The target is the bacterial Rho-binding antiterminator.

Target sequence: MSRISQDDVGRCDFLDVLEEAVTRGRPVAVQLRAGETFIDQLLDVLTENGDEFAVFRQHDRVSIGEISAVSRPEPSRAP

Starting minibinder: SVREAKRELKKLLVRKGASPIMVDLVLYVIDEEYGGDLYYPLLREAEEFRSASIDEIREWVREWRRRKRAQ

Backbone model:
């Protein structure tokens, strides 16, 4: 997937992008609103008390609202 | 036909506000769960989804995924 920004597509569409990545088992490159970036396997999206969280294999879970964007983890340039 | 049942389910999901991604995920889940005989499962899920919100349908996908992983 190309880079998908939550601010560009909206919360509901962004959630569906994450749901697809989890369901199909694809790792994601994550960009947090605070500026941190990482690549990890997205294991689940869960709801607690009205908040939604992305659960990762090697990173602490994060609130969906803390995520600025996701993209396909890949080499930084195409051929 | 299965094709017609899929079309009707897709139309229902779109009316509820499902994104194309979520429509494809719902169909994927039904295909993975029921594989060989989709006609009646498609009709049953469409009937159950008529009263469901899009948030409930998204949760239905999540619950299926969790069950599959617990196997």
């Amino acid at each position: 997937m190309s880079r998908i920004s939550q601010d560009d597509v909206g919360r509901c569409d962004f959630l569906d992008v994450l749901e697809e990545a989890v369901t199909r088992g694809r790792p994601v490159a994550v960009q947090l609103r605070a500026g941190e970036t990482f690549i990890d396997q997205l294991l689940d999206v869960l709801t607690e008390n009205g908040d939604e969280f992305a659960v990762f294999r090697q990173h602490d879970r994060v609130s969906i609202g803390e995520i600025s964007a996701v993209s396909r983890p890949e080499p930084s340039r195409a051929p | 036909s299965v094709r017609e049942a899929k079309r009707e389910l897709k139309k229902l999901l779109v009316r509820k506000g499902a994104s194309p991604i979520m429509v494809d995920l719902v169909l994927y889940v039904i295909d993975e769960e029921y594989g060989g005989d989709l006609y009646y499962p498609l009709l049953r899920e469409a009937e159950e989804f008529r009263s469901a919100s899009i948030d409930e349908i998204r949760e239905w996908v999540r619950e299926w995924r969790r069950r599959k992983r617990a196997q």

All structures and binding outcomes here are computer predictions, not measurements.

## Mutant 1

Q: What happens when the binder takes I to V at position 21, M to E at 22 and R to E at 58?

A: Predicted binding is weaker, with no reliable placement on the target. All three original residues touch target D16, R58 through a salt bridge. Two glutamates probably repel that aspartate, though no replacement is isolated.

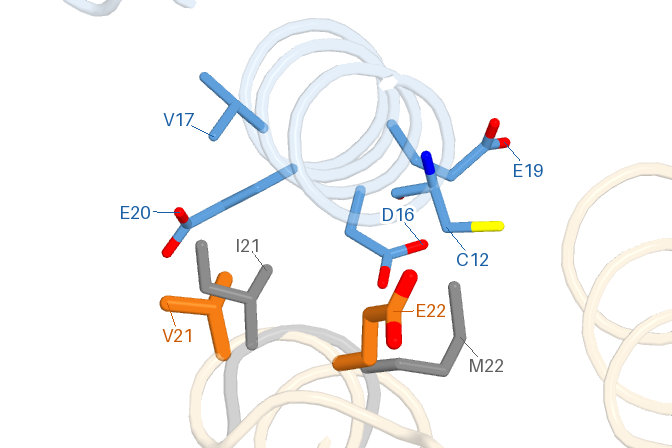
I to V at 21 and M to E at 22, overlaid on the parent pose (old side chains gray, new orange), with target C12, D16, V17, E19 and E20 in blue. Each close-up shows one of several predicted models, with close polar atoms joined by dashes; the text follows the consensus of the predictions, so the two can differ.

## Mutant 2

Q: What does D to N at position 37 do?

A: Computed binding is essentially unchanged. Neither side chain at this loop position holds a target contact, and the parent sequence stays.

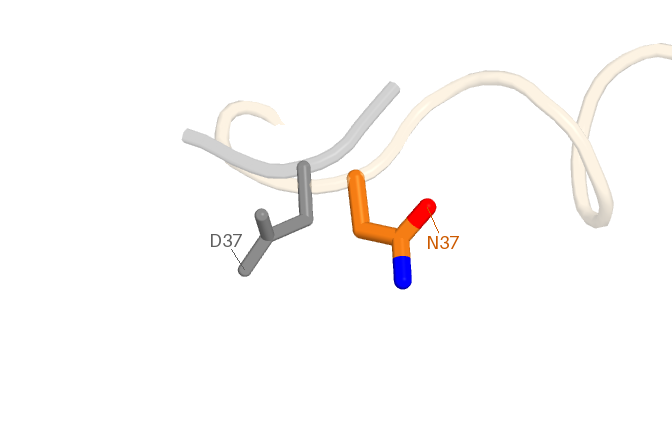
D to N at 37, with no target residue nearby.

## Mutant 3

Q: What if D to N at position 37 comes with S to D at 51 and I to P at 54?

A: The predicted effect is positive, and this becomes the parent sequence. None of the three steadily touches the target, so the benefit may be indirect. Elsewhere, binder M22 and R58 gain packing against target E19, and binder R69 gains a salt bridge to target D44.

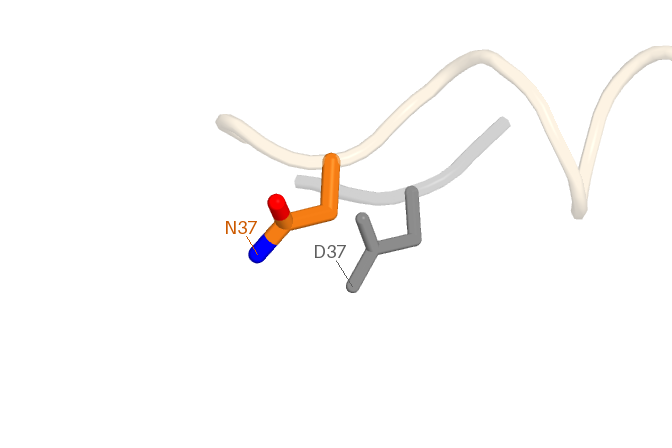
D to N at 37, away from the target.

## Mutant 4

Q: How does R to I at position 69 fare?

A: It finishes about level in the prediction and is not kept. Isoleucine gives up a salt bridge to target D44 and a hydrogen bond to the target's L43 backbone, suggesting that both are dispensable.

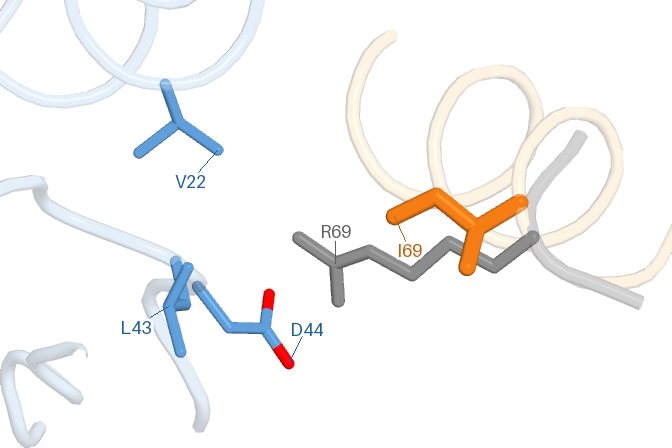
R to I at 69, with target V22, L43 and D44.

## Mutant 5

Q: What follows from R to F at position 58, R to H at 62 and R to K at 69?

A: Predicted affinity is much lower, and the bound arrangement becomes uncertain. In the parent sequence, R58 pairs with target D16, R62 with target E19 and E52, and R69 with target D44. Since position 69 tolerates isoleucine, the other two replacements are the likelier causes.

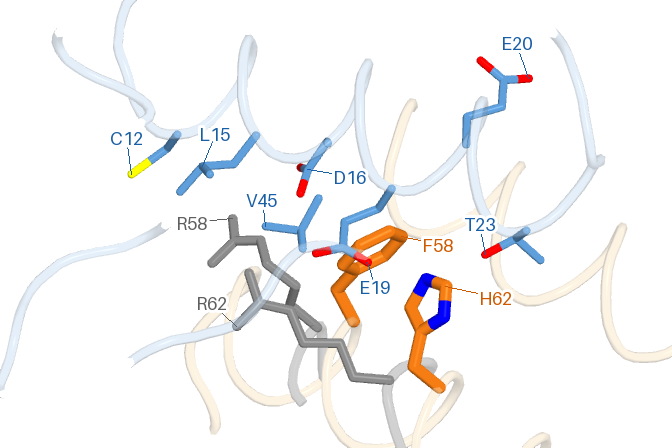
R to H at 62 and R to F at 58, overlaid on the parent pose near target L15, D16, E19 and V45.

## Mutant 6

Q: What is the effect of E to V at position 45?

A: Computed binding goes up, and the replacement is kept. This position in the binder's third helix has no stable target contact before or after. Binder R65 loses a hydrogen bond to target T23, and binder R69 its salt bridge, so the contacts do not explain the gain.

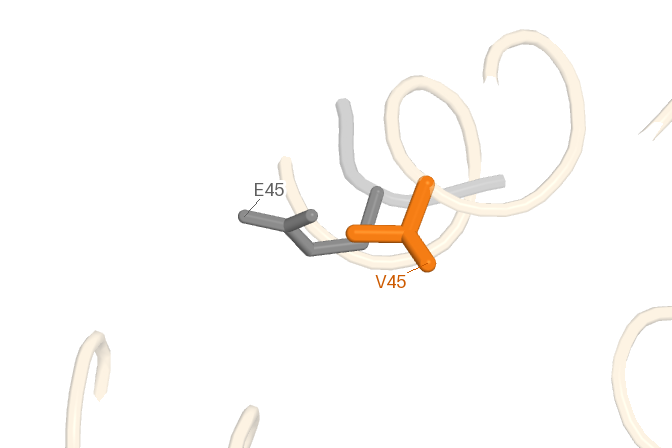
E to V at 45, with no target residue nearby.

## Mutant 7

Q: How do I to V at position 21, R to K at 58 and R to L at 62 fare together?

A: The mutant comes out far behind in the prediction, with no dependable complex. Lysine keeps the charge but may not reproduce R58's contacts with target C12, L15, D16 and E19. Leucine cannot form R62's salt bridges.

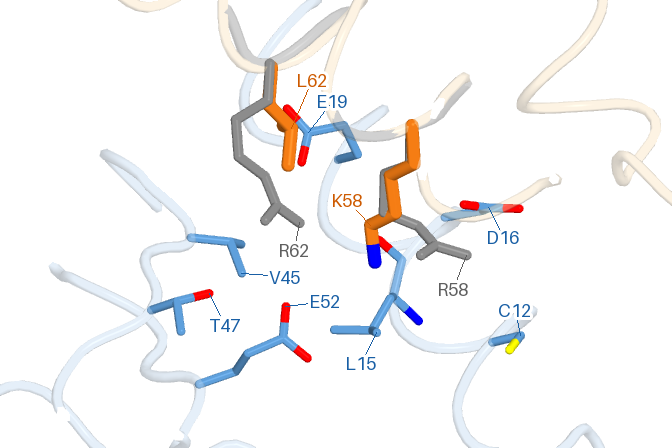
R to L at 62 and R to K at 58, overlaid on the parent pose near target D16, E19, V45 and E52.

## Mutant 8

Q: What about L to Y at position 25, R to A at 58 and R to V at 62?

A: Predicted binding is far weaker, and the binder's placement is unclear. L25 normally rests against target E19, E20 and T23, where tyrosine may be too bulky, but losing both arginines could be explanation enough.

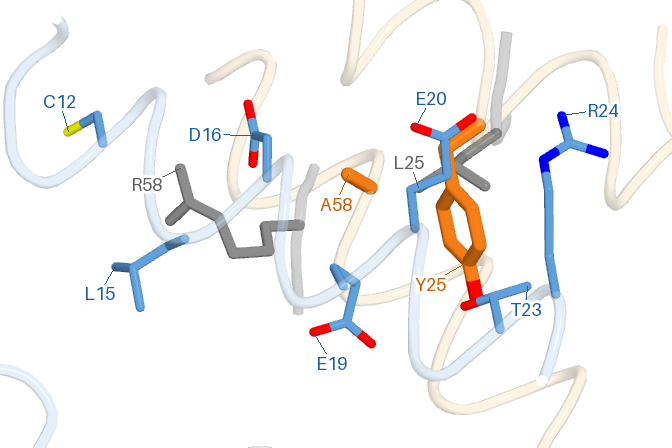
L to Y at 25 and R to A at 58, overlaid on the parent pose near target D16, E19, E20 and T23.

## Mutant 9

Q: What comes of I to E at position 21 with R to A at 69?

A: Computed binding goes down sharply, leaving no trustworthy pose. Binder I21 lies against target D16, V17 and E20, where glutamate would face two like charges. That seems more costly than losing R69's hydrogen bond to target L43.

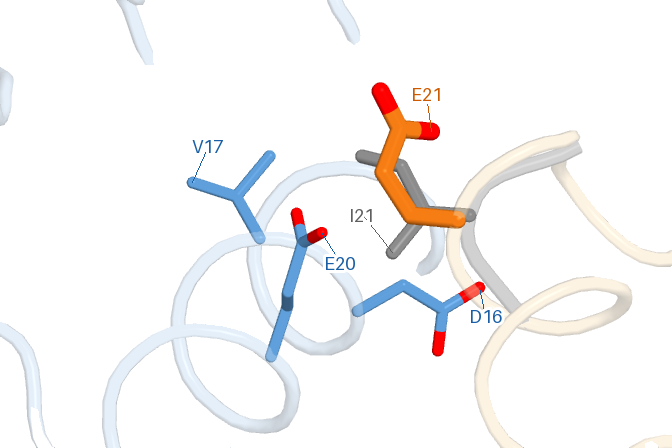
I to E at 21, overlaid on the parent pose near target D16, V17 and E20.

## Mutant 10

Q: What does R to E at position 62 do?

A: The predicted effect is strongly negative, and no reliable complex emerges. The arginine packs against target E19 and V45 and forms salt bridges with target E19 and E52. Reversing its charge probably turns attraction into repulsion.

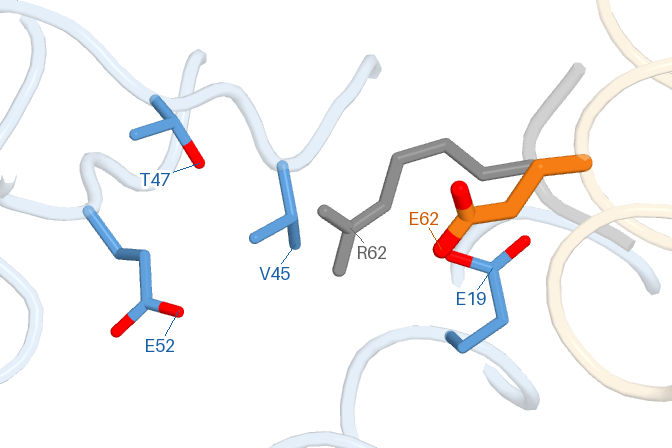
R to E at 62, with target E19, V45, T47 and E52.

## Mutant 11

Q: What happens with Y to M at position 28, R to P at 62 and W to Y at 64?

A: Predicted affinity is far lower, with the docking left uncertain. Binder Y28 leans on target T23, which binder W64 only grazes. Proline is the main suspect, since it removes R62's salt bridges and may disrupt the fourth helix.

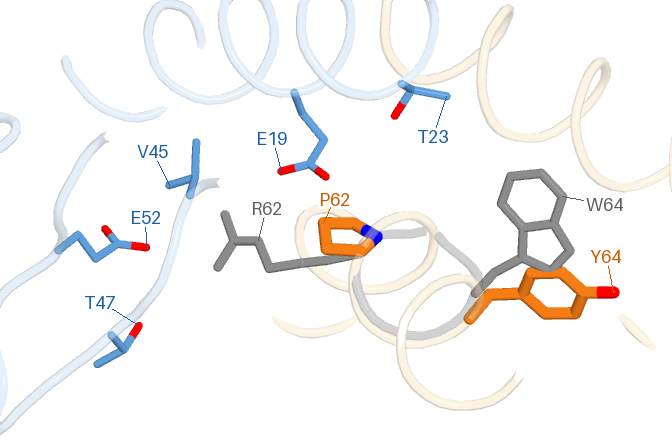
R to P at 62 and W to Y at 64, overlaid on the parent pose near target E19, T23, V45 and E52.

## Mutant 12

Q: How does R to L at position 66 fare?

A: It comes out ahead in the prediction and joins the parent sequence. Leucine drops R66's salt bridge to target D44 and hydrogen bond to the target's V45 backbone, but binder R62 leaves target E19 and takes over both. Binder V61 now meets target E19, and binder R65 bonds to the target's L43 backbone. This rearrangement may explain the gain.

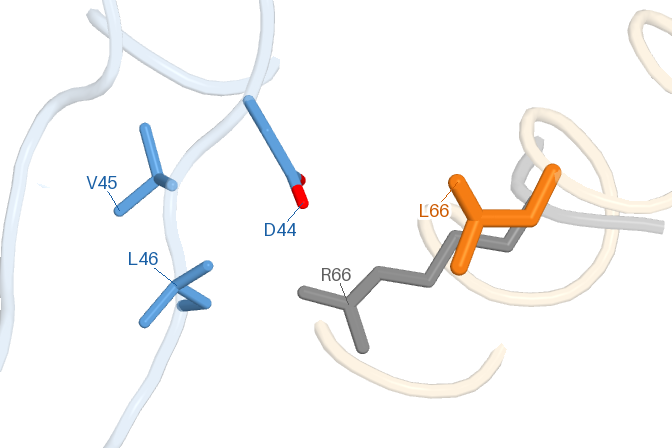
R to L at 66, with target D44, V45 and L46.

## Mutant 13

Q: What is the effect of R to K at position 62?

A: Predicted binding is weaker, so arginine stays. Lysine keeps the links to target D44 and V45, so the contacts offer no clear cause. Arginine's broader charged group may make them with better geometry.

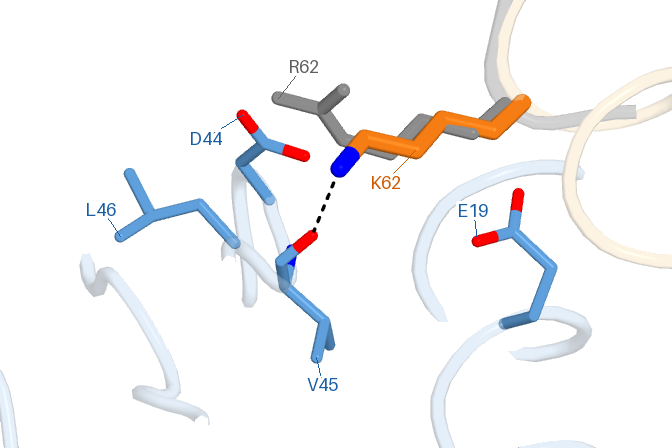
R to K at 62, with target E19, D44, V45 and L46.

## Mutant 14

Q: What follows from Y to G at position 40?

A: Predicted affinity holds about steady, and the parent sequence is retained. Neither residue at this third-helix position makes a lasting target contact.

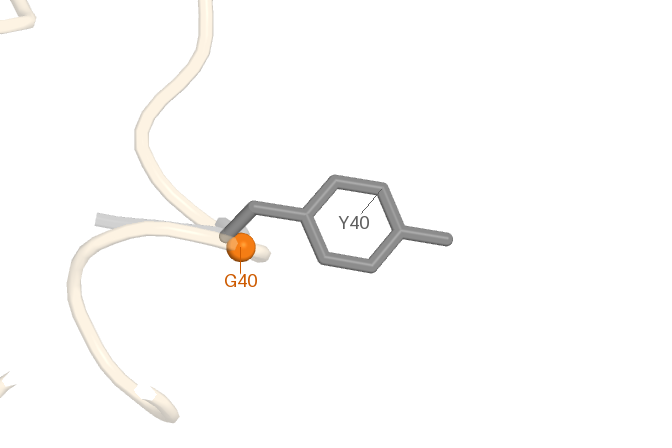
Y to G at 40, away from the target.

## Mutant 15

Q: What about I to V at position 21 with D to E at 55?

A: Predicted binding is stronger, and both are carried forward. Valine preserves the packing against target V17 and E20, while the longer glutamate just reaches target C12. Neither can be credited alone.

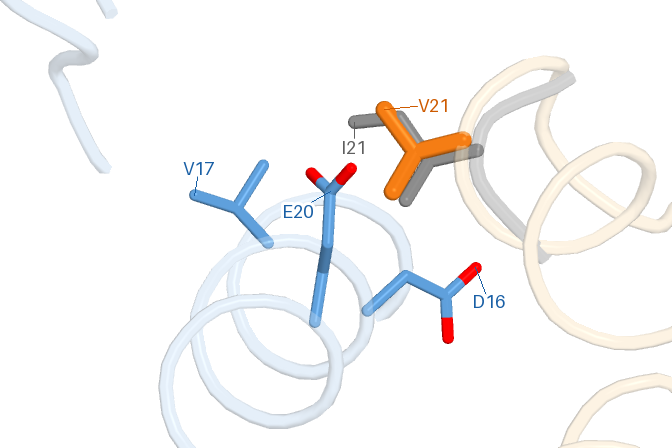
I to V at 21, with target D16, V17 and E20.

## Mutant 16

Q: What does D to S at position 51 do?

A: Computed binding goes down, so aspartate stays. This reversal suggests that D51 contributes to mutant 3's gain. Neither loop residue steadily contacts the target, leaving the reason unclear.

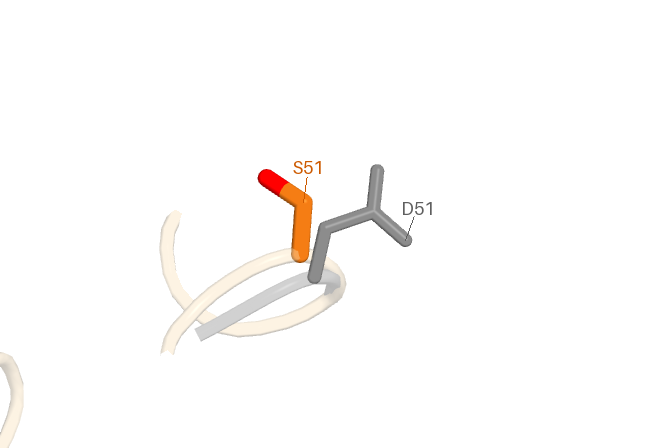
D to S at 51, with no target residue nearby.

## Mutant 17

Q: What comes of M to L at position 22, P to V at 54 and E to L at 55?

A: The mutant falls far behind in the prediction. Binder L22 still touches target D16 but loses methionine's contact with target E19. Position 54 still brushes target C12, while 55 no longer does. Binder R58 also loses its packing against target E19, and binder R65 its bond to target L43. These losses may add up, but no single replacement can be blamed.

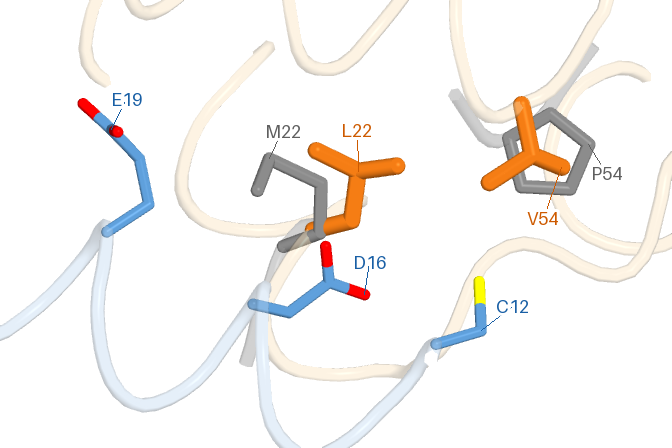
M to L at 22 and P to V at 54, with target C12, D16 and E19.

## What the predictions favor

The best design is mutant 15, with far stronger predicted binding than the start. It carries V21, N37, V45, D51, P54, E55 and L66.

Final sequence: SVREAKRELKKLLVRKGASPVMVDLVLYVIDEEYGGNLYYPLLRVAEEFRDASPEEIREWVREWRLRKRAQ

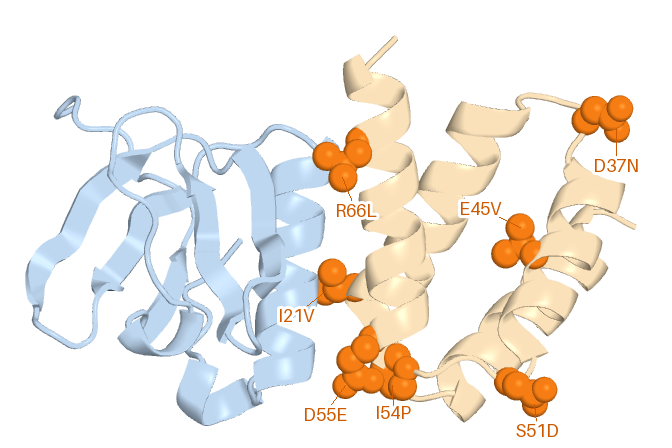
The final complex, with the target pale blue, the binder pale orange and side chains changed from the start as orange spheres.

Against this acidic site, the predictions favor arginines along the binder's fourth helix: R58 for target D16, R62 for target D44 and the V45 backbone, and R65 for target E19 and D44. The evidence is clearest at 62, where even lysine falls short. R58 is only replaced in combinations, and R65 is untested. Arginine appears dispensable at 69, and leucine is preferred at 66.

On the binder's second helix, the favored design packs largely nonpolar V21, M22, L25 and Y28 against the target helix from D16 to T23, while binder S19 hydrogen-bonds to target D16. Away from the interface, the predictions prefer binder V45 and D51. They argue against glutamate at 62 and, less directly, against acidic residues at 21, 22 or 58 and proline in the middle of the fourth helix.